The target is 3-mercaptopyruvate sulfurtransferase from Mycoavidus cysteinexigens.

Target sequence: MDNLQTGTRLILDARAPERYAGEVEPLDPVAGHIPGARNRFFQTNLQPDGTFKSKEQLRTEFTALLEDWDPRDVIHHCGSGVSGCHNLLAMTHAGLDGSLLYPGSWSEWCADPTRPIAKGREPGKA

Starting nanobody, numbered sequentially along the chain: QVQLQESGGGLVQAGGSLRLSCAASGNTFSLLLMGWYRQAPGKEREFVAAIFSFGSRLYADSVKGRFTISRDNAKNTVYLQMNSLKPEDTAVYYCASGLGRYWGQGTQVTVSS

Predicted starting complex, target first:
């Protein structure tokens, strides 16, 4: 948990963009995202038939999202941990191995009032 | 605790079909992502297919178009329909959950030429 605020990890938030931005929050008392987290909506991993995109397409998209970050320094989360696994699996399928899941996700993060919150489309400062 | 029990393996001629089942018990998070791996003699265990409780599906390239994964969430059961079987599909098939954290005992599938 403390490592999430140090800037040594890239956090990927699997929630819908409007929840990440803080525009909608149907489940938790606080809207927004973890400062520094980048948004990757998990449904972006899928083709229309509900199967994952090809390894090549996923590798292209995640490589662009990660920029210079090593996949082993990436932590996935979502609202309560469920759809963060989807992004983790997508990266693994694309050959970008070693990322981790933050199971408590937004629900755990926002339950502690001492933790910083960011809003809007930009990640904010970690 | 997660428990996984495979069934449906057996001997089948090339070109034939089999349907594997995996009955599962465990908490919702542990059963969120379920799937099948296989291991042929002298080879590493390899991924076959996976399915999320919300329906997203992933297949290994070697089985796309021939195998179909599905699940019945009410019964906590995952299925692998295997069509157009080939001798190279011969392996022990393992049900798995939790990104490979939990495994069943495996069921043998043998495809004769």
């Amino acid at each position: 948990m403390d490592n999430l605020q140090t800037g040594t990890r890239l956090i990927l938030d699997a929630r819908a963009p409007e929840r990440y931005a803080g525009e909608v929050e149907p489940l938790d008392p606080v809207a927004g995202h973890i400062p520094g987290a980048r948004n990757r909506f998990f449904q972006t991993n899928l083709q229309p038939d509900g199967t994952f995109k090809s390894k090549e397409q996923l590798r292209t998209e995640f490589t662009a999202l990660l920029e210079d970050w090593d996949p082993r320094d990436v932590i996935h989360h979502c609202g309560s941990g469920v759809s963060g696994c989807h992004n983790l699996l997508a990266m693994t399928h694309a050959g970008l191995d070693g990322s981790l899941l933050y199971p408590g996700s937004w629900s755990e993060w926002c339950a502690d009032p001492t933790r910083p919150i960011a809003k809007g489309r930009e990640p904010g400062k970690a | 605790q997660v428990q996984l029990q495979e069934s449906g393996g057996g001997l089948v001629q090339a070109g034939g079909s089999l349907r594997l089942s995996c009955a599962a018990s465990g908490n919702t998070f542990s059963l969120l992502l379920m799937g099948w791996y296989r291991q042929a003699p002298g080879k590493e265990r390899e991924f076959v297919a996976a399915i999320f409780s919300f329906g997203s599906r992933l297949y290994a390239d070697s089985v796309k178009g021939r195998f179909t994964i599905s699940r019945d969430n009410a019964k906590n059961t995952v299925y692998l329909q295997m069509n157009s079987l080939k001798p190279e599909d011969t392996a022990v098939y393992y049900c798995a959950s939790g990104l490979g954290r939990y495994w069943g005992q495996g069921t043998q599938v043998t495809v004769s030429s």

Every structure and effect described here comes from computational prediction, and none has been measured.

## Mutant 1: positions 32 and 53

The mutant with Leu32 to Gly in CDR1 and Ser53 to Trp in CDR2 is predicted to bind the target about as well as the starting design. Leu32 rests against target Val82 and Cys85, whereas glycine only grazes Val82. Neither residue at position 53 makes a lasting contact. Binder Phe54 also loses Val82, while binder Asp61 gains a salt bridge to target Lys55. The starting design is retained.

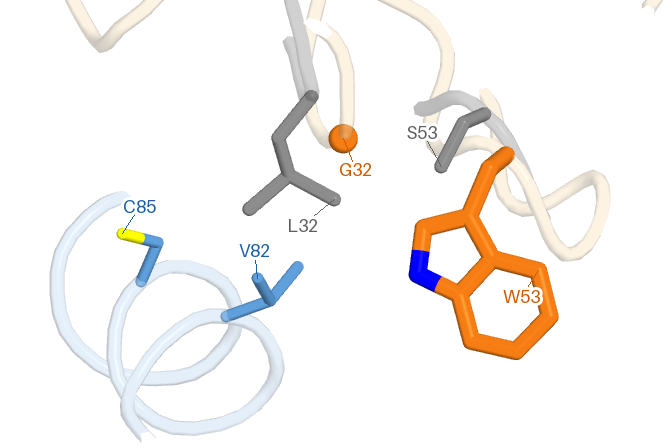
Leu32 to Gly and Ser53 to Trp with target Val82 and Cys85, showing old side chains in gray, new ones in orange and target residues in blue. These views use one predicted model apiece and draw its polar contacts as dashes; the text follows the consensus of the predictions, so the two can differ.

## Mutant 2: positions 53 and 98

Binding with Ser53 to Trp and, in CDR3, Gly98 to Leu is predicted to worsen sharply. Neither original residue holds the target steadily, and the mutant cannot be placed reliably, so contacts offer no explanation. Since Trp53 is tolerated alongside Gly32, the two added side chains may be crowding a binder that still carries Leu32.

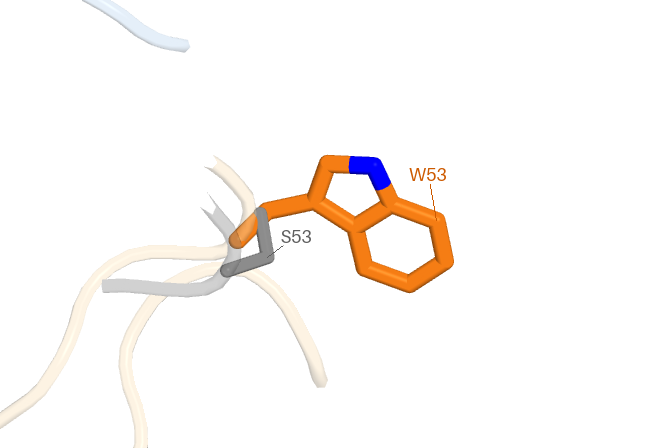
Ser53 to Trp, with no target residue near enough to be drawn.

## Mutant 3: positions 29 and 33

Two CDR1 changes, Phe29 to Tyr and Leu33 to Ile, are expected to leave binding essentially as it is. Phe29 brushes target Gly81, Cys85 and Leu101, and tyrosine touches Leu101 and Pro103 just as lightly. Ile33 gives up leucine's packing against target Leu89 and only skims Cys85. The salt bridge from binder Asp61 to target Lys55 reappears, again without an overall gain, and neither change is kept.

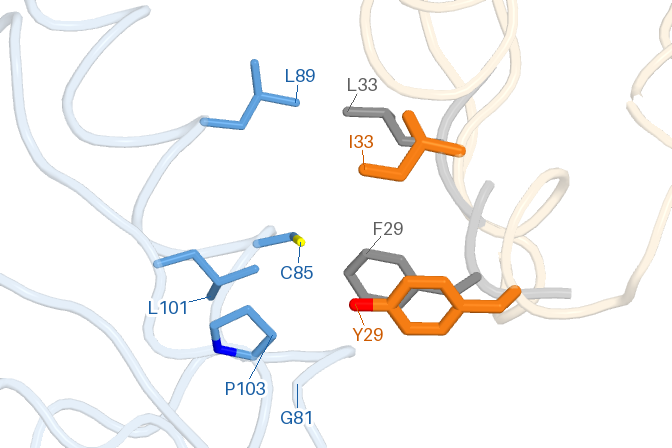
Phe29 to Tyr and Leu33 to Ile with target Gly81, Cys85, Leu89, Leu101 and Pro103.

## Mutant 4: positions 52 and 55

The mutant carrying Phe52 to Met and Gly55 to Phe in CDR2 is expected to bind far less avidly than the starting design. Binder Phe52 lies against the target's own Phe52 and the helical residues Cys85, His86 and Leu89, while Gly55 just reaches target Gly50. No dependable complex emerges. Flexible methionine may fill the site poorly, or the loop may need glycine's backbone freedom at position 55.

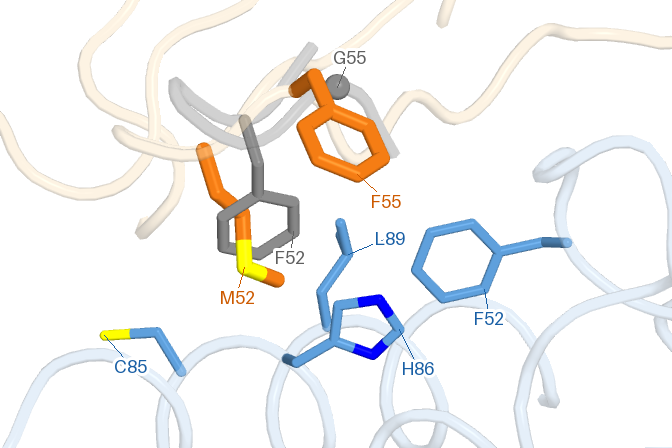
Phe52 to Met and Gly55 to Phe with target Phe52, Cys85, His86 and Leu89.

## Mutant 5: positions 32 and 98

Binding with Leu32 to Gly and Gly98 to Leu is predicted to improve. Gly32 again surrenders most of leucine's contact with target Val82 and Cys85, and Leu98 finds no steady partner. The gains lie elsewhere: binder Phe29 and Phe52 now meet target Val82, and binder Phe54 shifts from Val82 to Ser83.

Neither change helps when paired with Trp53. Together, they may move bulk from CDR1 to CDR3 in a way that lets neighboring side chains settle against the target. Both are carried forward, making this the best design so far.

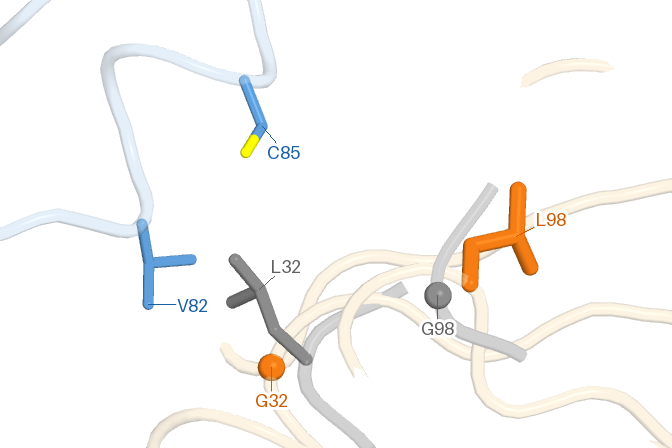
Leu32 to Gly and Gly98 to Leu with target Val82 and Cys85.

## Mutant 6: positions 57 and 58

The adjacent CDR2 changes Arg57 to Asn and Leu58 to Phe are expected to weaken binding greatly relative to the best design so far. Arg57 hydrogen-bonds to the backbone of target Asp49, and its main chain pairs with target Gly50 and Phe52. Leu58 nestles against target Phe52, Leu89 and His93. The mutant's placement is uncertain, but asparagine may be too short to reach Asp49, and a phenyl ring may not fit leucine's space.

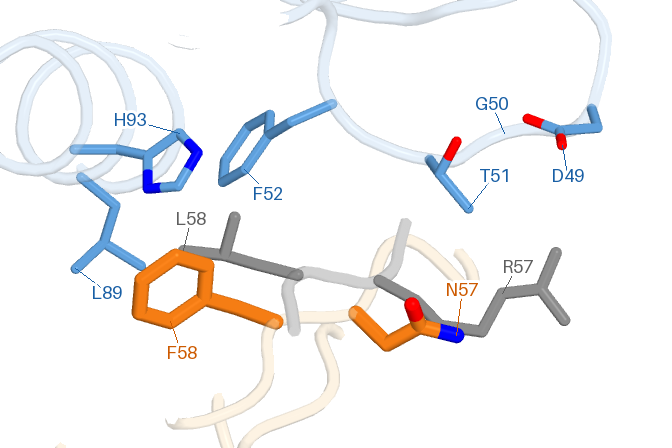
Arg57 to Asn and Leu58 to Phe with target Asp49, Gly50, Thr51, Phe52, Leu89 and His93.

## Mutant 7: positions 54 and 57

The mutant with Phe54 to Asn and Arg57 to Ser is predicted to bind much less avidly than the best design so far. Phe54, in CDR2, covers target Phe42, Ser83 and His86, and Arg57 ties the binder to the target loop around Gly50. The prediction settles on no convincing arrangement. Small polar residues would supply neither the ring's broad surface nor arginine's reach, and either loss could be responsible.

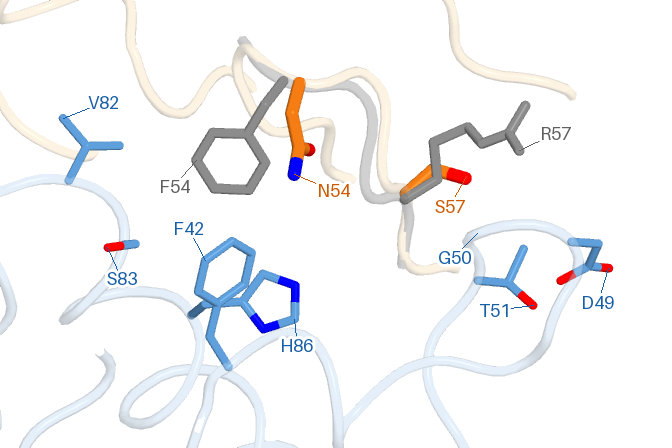
Phe54 to Asn and Arg57 to Ser, overlaid on the earlier design's pose, with target Phe42, Asp49, Gly50, Ser83 and His86.

## Mutant 8: positions 54 and 99

Binding with Phe54 to Tyr and, in CDR3, Leu99 to Asn is predicted to deteriorate markedly, and the mutant has no trustworthy position on the target. Tyrosine keeps the ring that faces target Phe42, Ser83 and His86 but adds a hydroxyl. Asparagine puts an amide where Leu99 meets target Val82 and Cys85. Burying a polar group without a partner is costly, which could apply at either position.

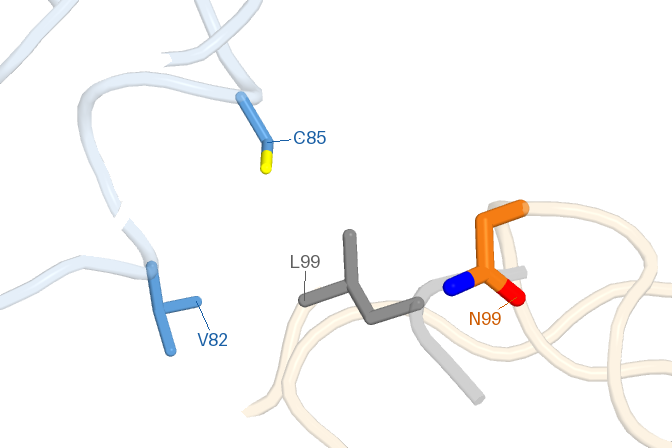
Leu99 to Asn, overlaid on the earlier design's pose, with target Val82 and Cys85.

## Mutant 9: positions 52 and 59

In CDR2, Phe52 to Ile and Tyr59 to Leu are expected to strengthen binding substantially. Ile52 keeps the contacts with target Cys85, His86 and Leu89 but releases target Phe52 and Val82. Leu59 loses tyrosine's contact with target Thr51.

The surrounding interface rearranges. Binder Phe29 moves from target Val82 onto Leu101 and Pro103, and binder Leu33 gains Cys85. Binder Ser56 stops packing against target Leu46 and His86, although it still hydrogen-bonds to His86. A compact, branched residue at position 52 may seat the binder better against the helix, but its effect cannot be separated from that of Leu59. Both changes join Gly32 and Leu98 in the best design so far.

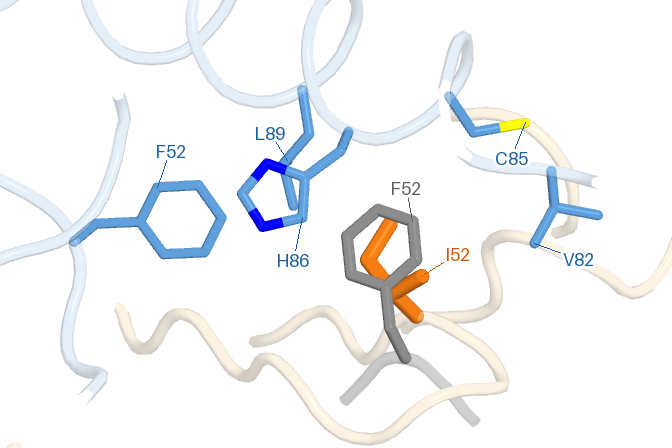
Phe52 to Ile with target Phe52, Val82, Cys85, His86 and Leu89.

## Mutant 10: positions 29 and 54

The mutant with Phe29 to Val and Phe54 to Ser is expected to bind far less avidly than the best design so far. Val29 keeps target Pro103 but loses Leu101. Ser54 retains none of the ring's contacts with target Phe42, Val82, Ser83 and His86. Binder Leu33, Ser56 and Leu99 also lose their packing against target Cys85, Phe52 and Leu89, respectively, suggesting that removing both rings loosens the wider interface.

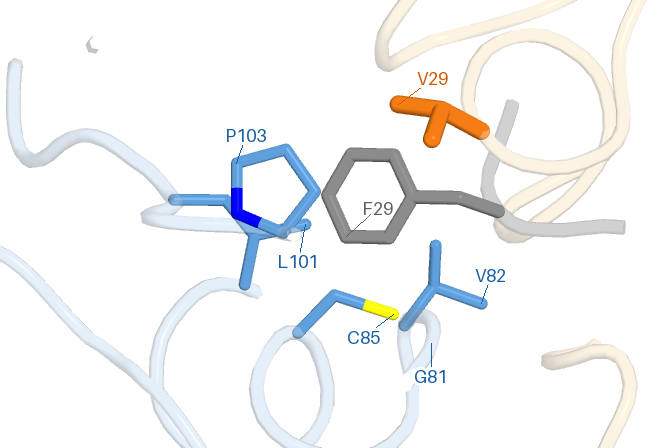
Phe29 to Val with target Gly81, Val82, Cys85, Leu101 and Pro103.

## Mutant 11: positions 33 and 56

Binding with Leu33 to Gly and Ser56 to Ile is predicted to worsen severely, with no well-defined complex. Glycine removes the side chain that covers target Cys85 and Leu89. Ser56 sits against target Phe52 and hydrogen-bonds to His86, whereas isoleucine is bulkier and has no hydroxyl. A cavity at the first position or a lost hydrogen bond at the second could account for the decline.

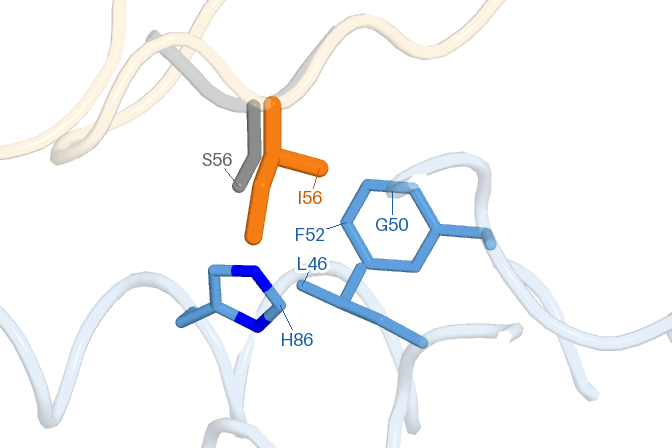
Ser56 to Ile, overlaid on the earlier design's pose, with target Leu46, Gly50, Phe52 and His86.

## Mutant 12: positions 54 and 58

Phe54 to Ser and Leu58 to Thr, both in CDR2, are expected to weaken binding greatly. Phe54 occupies the patch around target Phe42 and His86, and Leu58 the one formed by target Phe52, Leu89 and His93. The mutant cannot be located with confidence, plausibly because both replacements are smaller and more polar and leave these surfaces uncovered.

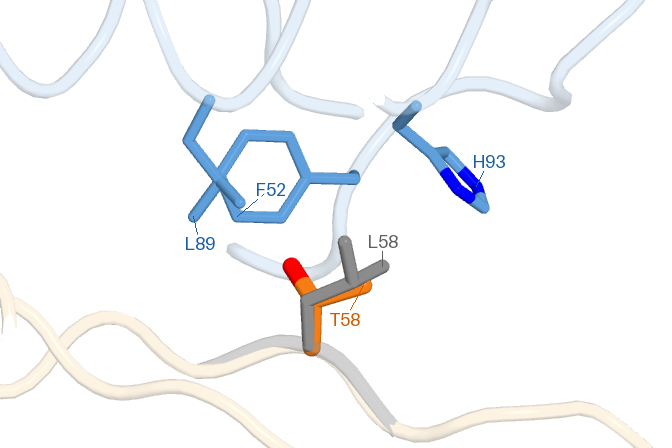
Leu58 to Thr, overlaid on the earlier design's pose, with target Phe52, Leu89 and His93.

## Mutant 13: positions 53 and 58

The mutant with Ser53 to Trp and Leu58 to Val is predicted to bind less avidly than the best design so far. Trp53 presses against target Val82, which serine only grazes, and Val58 keeps leucine's partners, target Phe52, Leu89 and His93. Binder Leu33 gains target Leu88, binder Ser56 packs against His86 again, and the salt bridge to target Lys55 returns. However, binder Phe54 loses target Phe42, Ser83 and His86. Its bulky new neighbor may displace it, at a cost the added contacts do not repay.

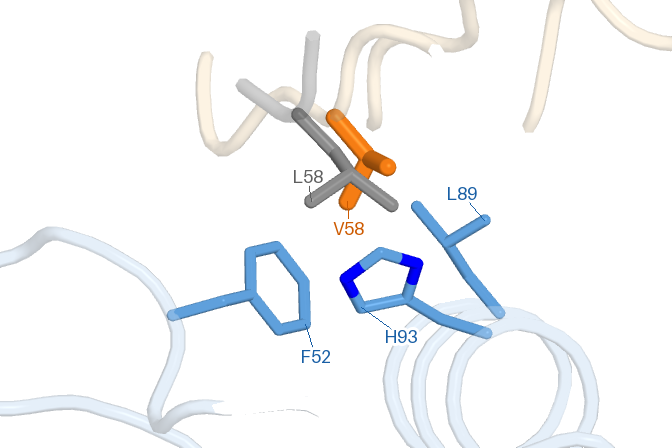
Leu58 to Val with target Phe52, Leu89 and His93.

## Mutant 14: positions 54 and 99

Binding with Phe54 to Thr and Leu99 to Trp is predicted to fall steeply, and no reliable arrangement is found. Threonine is probably too small to span Phe54's site between target Phe42, Val82, Ser83 and His86. Leu99 by now lies against target Leu88, Leu89 and Thr92, where tryptophan may be too large for the helical surface.

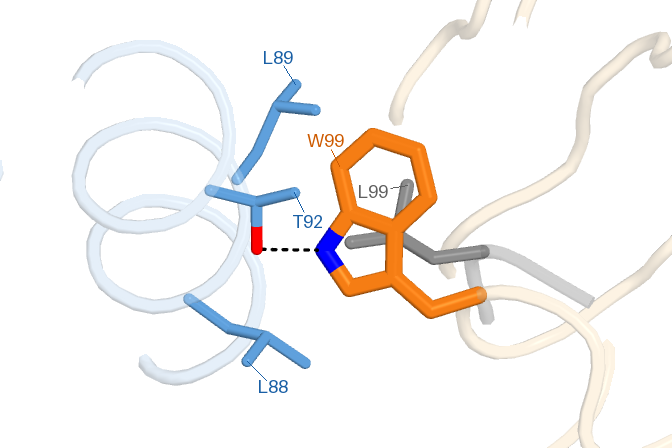
Leu99 to Trp with target Leu88, Leu89 and Thr92.

## Mutant 15: positions 33 and 58

Leu33 to Lys in CDR1 and Leu58 to Phe in CDR2 are expected to weaken binding considerably, leaving the binder's placement unresolved. Lysine would bring a charge to the nonpolar contact with target Cys85 and Leu89. Phenylalanine would have to replace leucine among target Phe52, Leu89 and His93. Both mutants containing Phe58 fare badly, which suggests a size limit, although each carries a second change.

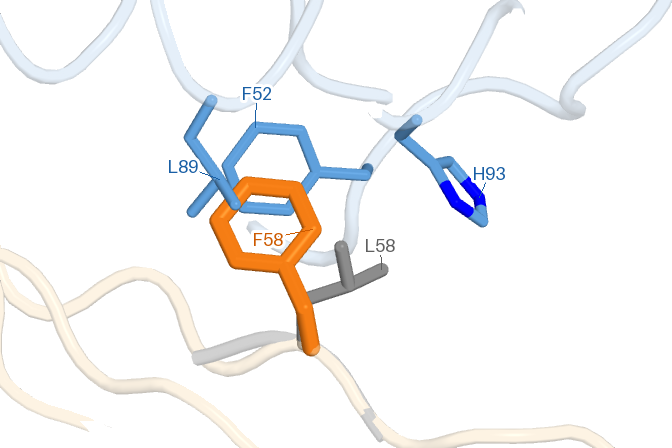
Leu58 to Phe, overlaid on the earlier design's pose, with target Phe52, Leu89 and His93.

## Mutant 16: positions 54 and 57

The mutant with Phe54 to Leu and Arg57 to Val is predicted to bind much less avidly than the best design so far. Leu54 keeps only target Ser83, losing Phe42, Val82 and His86, and binder Leu99 loses target Leu89. Arg57 only brushes target Phe52 in this background, as does valine. The contacts therefore point to position 54, where hydrophobicity without a flat ring seems insufficient.

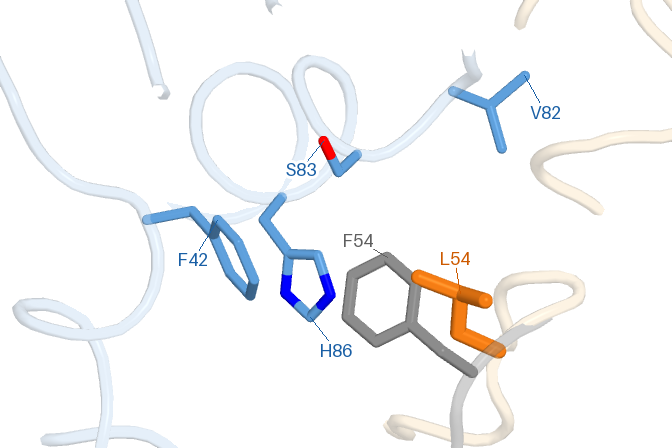
Phe54 to Leu with target Phe42, Val82, Ser83 and His86.

## The resulting design

The best design overall is mutant 9, which combines Leu32 to Gly, Phe52 to Ile, Tyr59 to Leu and Gly98 to Leu. It is predicted to bind far better than the starting nanobody, through a confidently modelled interface.

Final sequence: QVQLQESGGGLVQAGGSLRLSCAASGNTFSLGLMGWYRQAPGKEREFVAAIISFGSRLLADSVKGRFTISRDNAKNTVYLQMNSLKPEDTAVYYCASLLGRYWGQGTQVTVSS

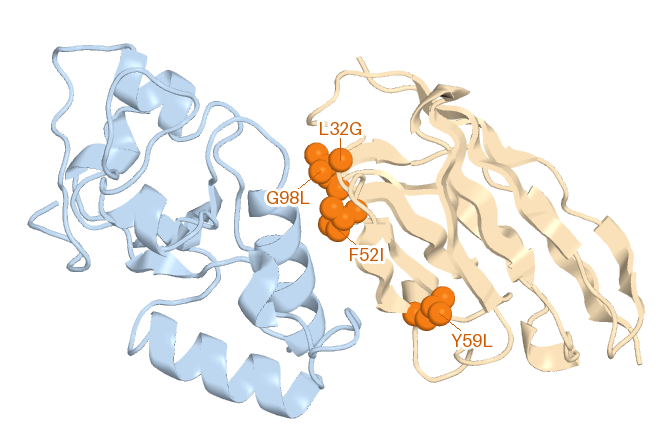
The final complex, with the target in pale blue, the binder in pale orange and side chains that differ from the start as orange spheres.

## What the target asks of a binder

The predictions favor nonpolar coverage of the target helix running from Ser83 to His93. Binder Leu33, Ala50, Ile52, Leu58 and Leu99 converge on target Leu89, so aliphatic side chains of modest size appear to suit this center. At its edges, the favored binder has Phe29 against target Leu101 and Pro103, a small Ser56 hydrogen-bonded to target His86, and Phe54 across target Phe42, Val82, Ser83 and His86. Every mutant replacing Phe54 is predicted to bind much more weakly, even with tyrosine or leucine. Away from direct packing, the predictions favor Gly32 and Leu98 as a pair.

Because all changes come in pairs, the cautions for individual positions are inferences. The predictions disfavor polar or charged replacements for the interface leucines, glycine at 33, aromatic bulk at 58 or 99, and tryptophan at 53. They also give little reason to pursue the salt bridge to target Lys55, which never accompanies an improvement.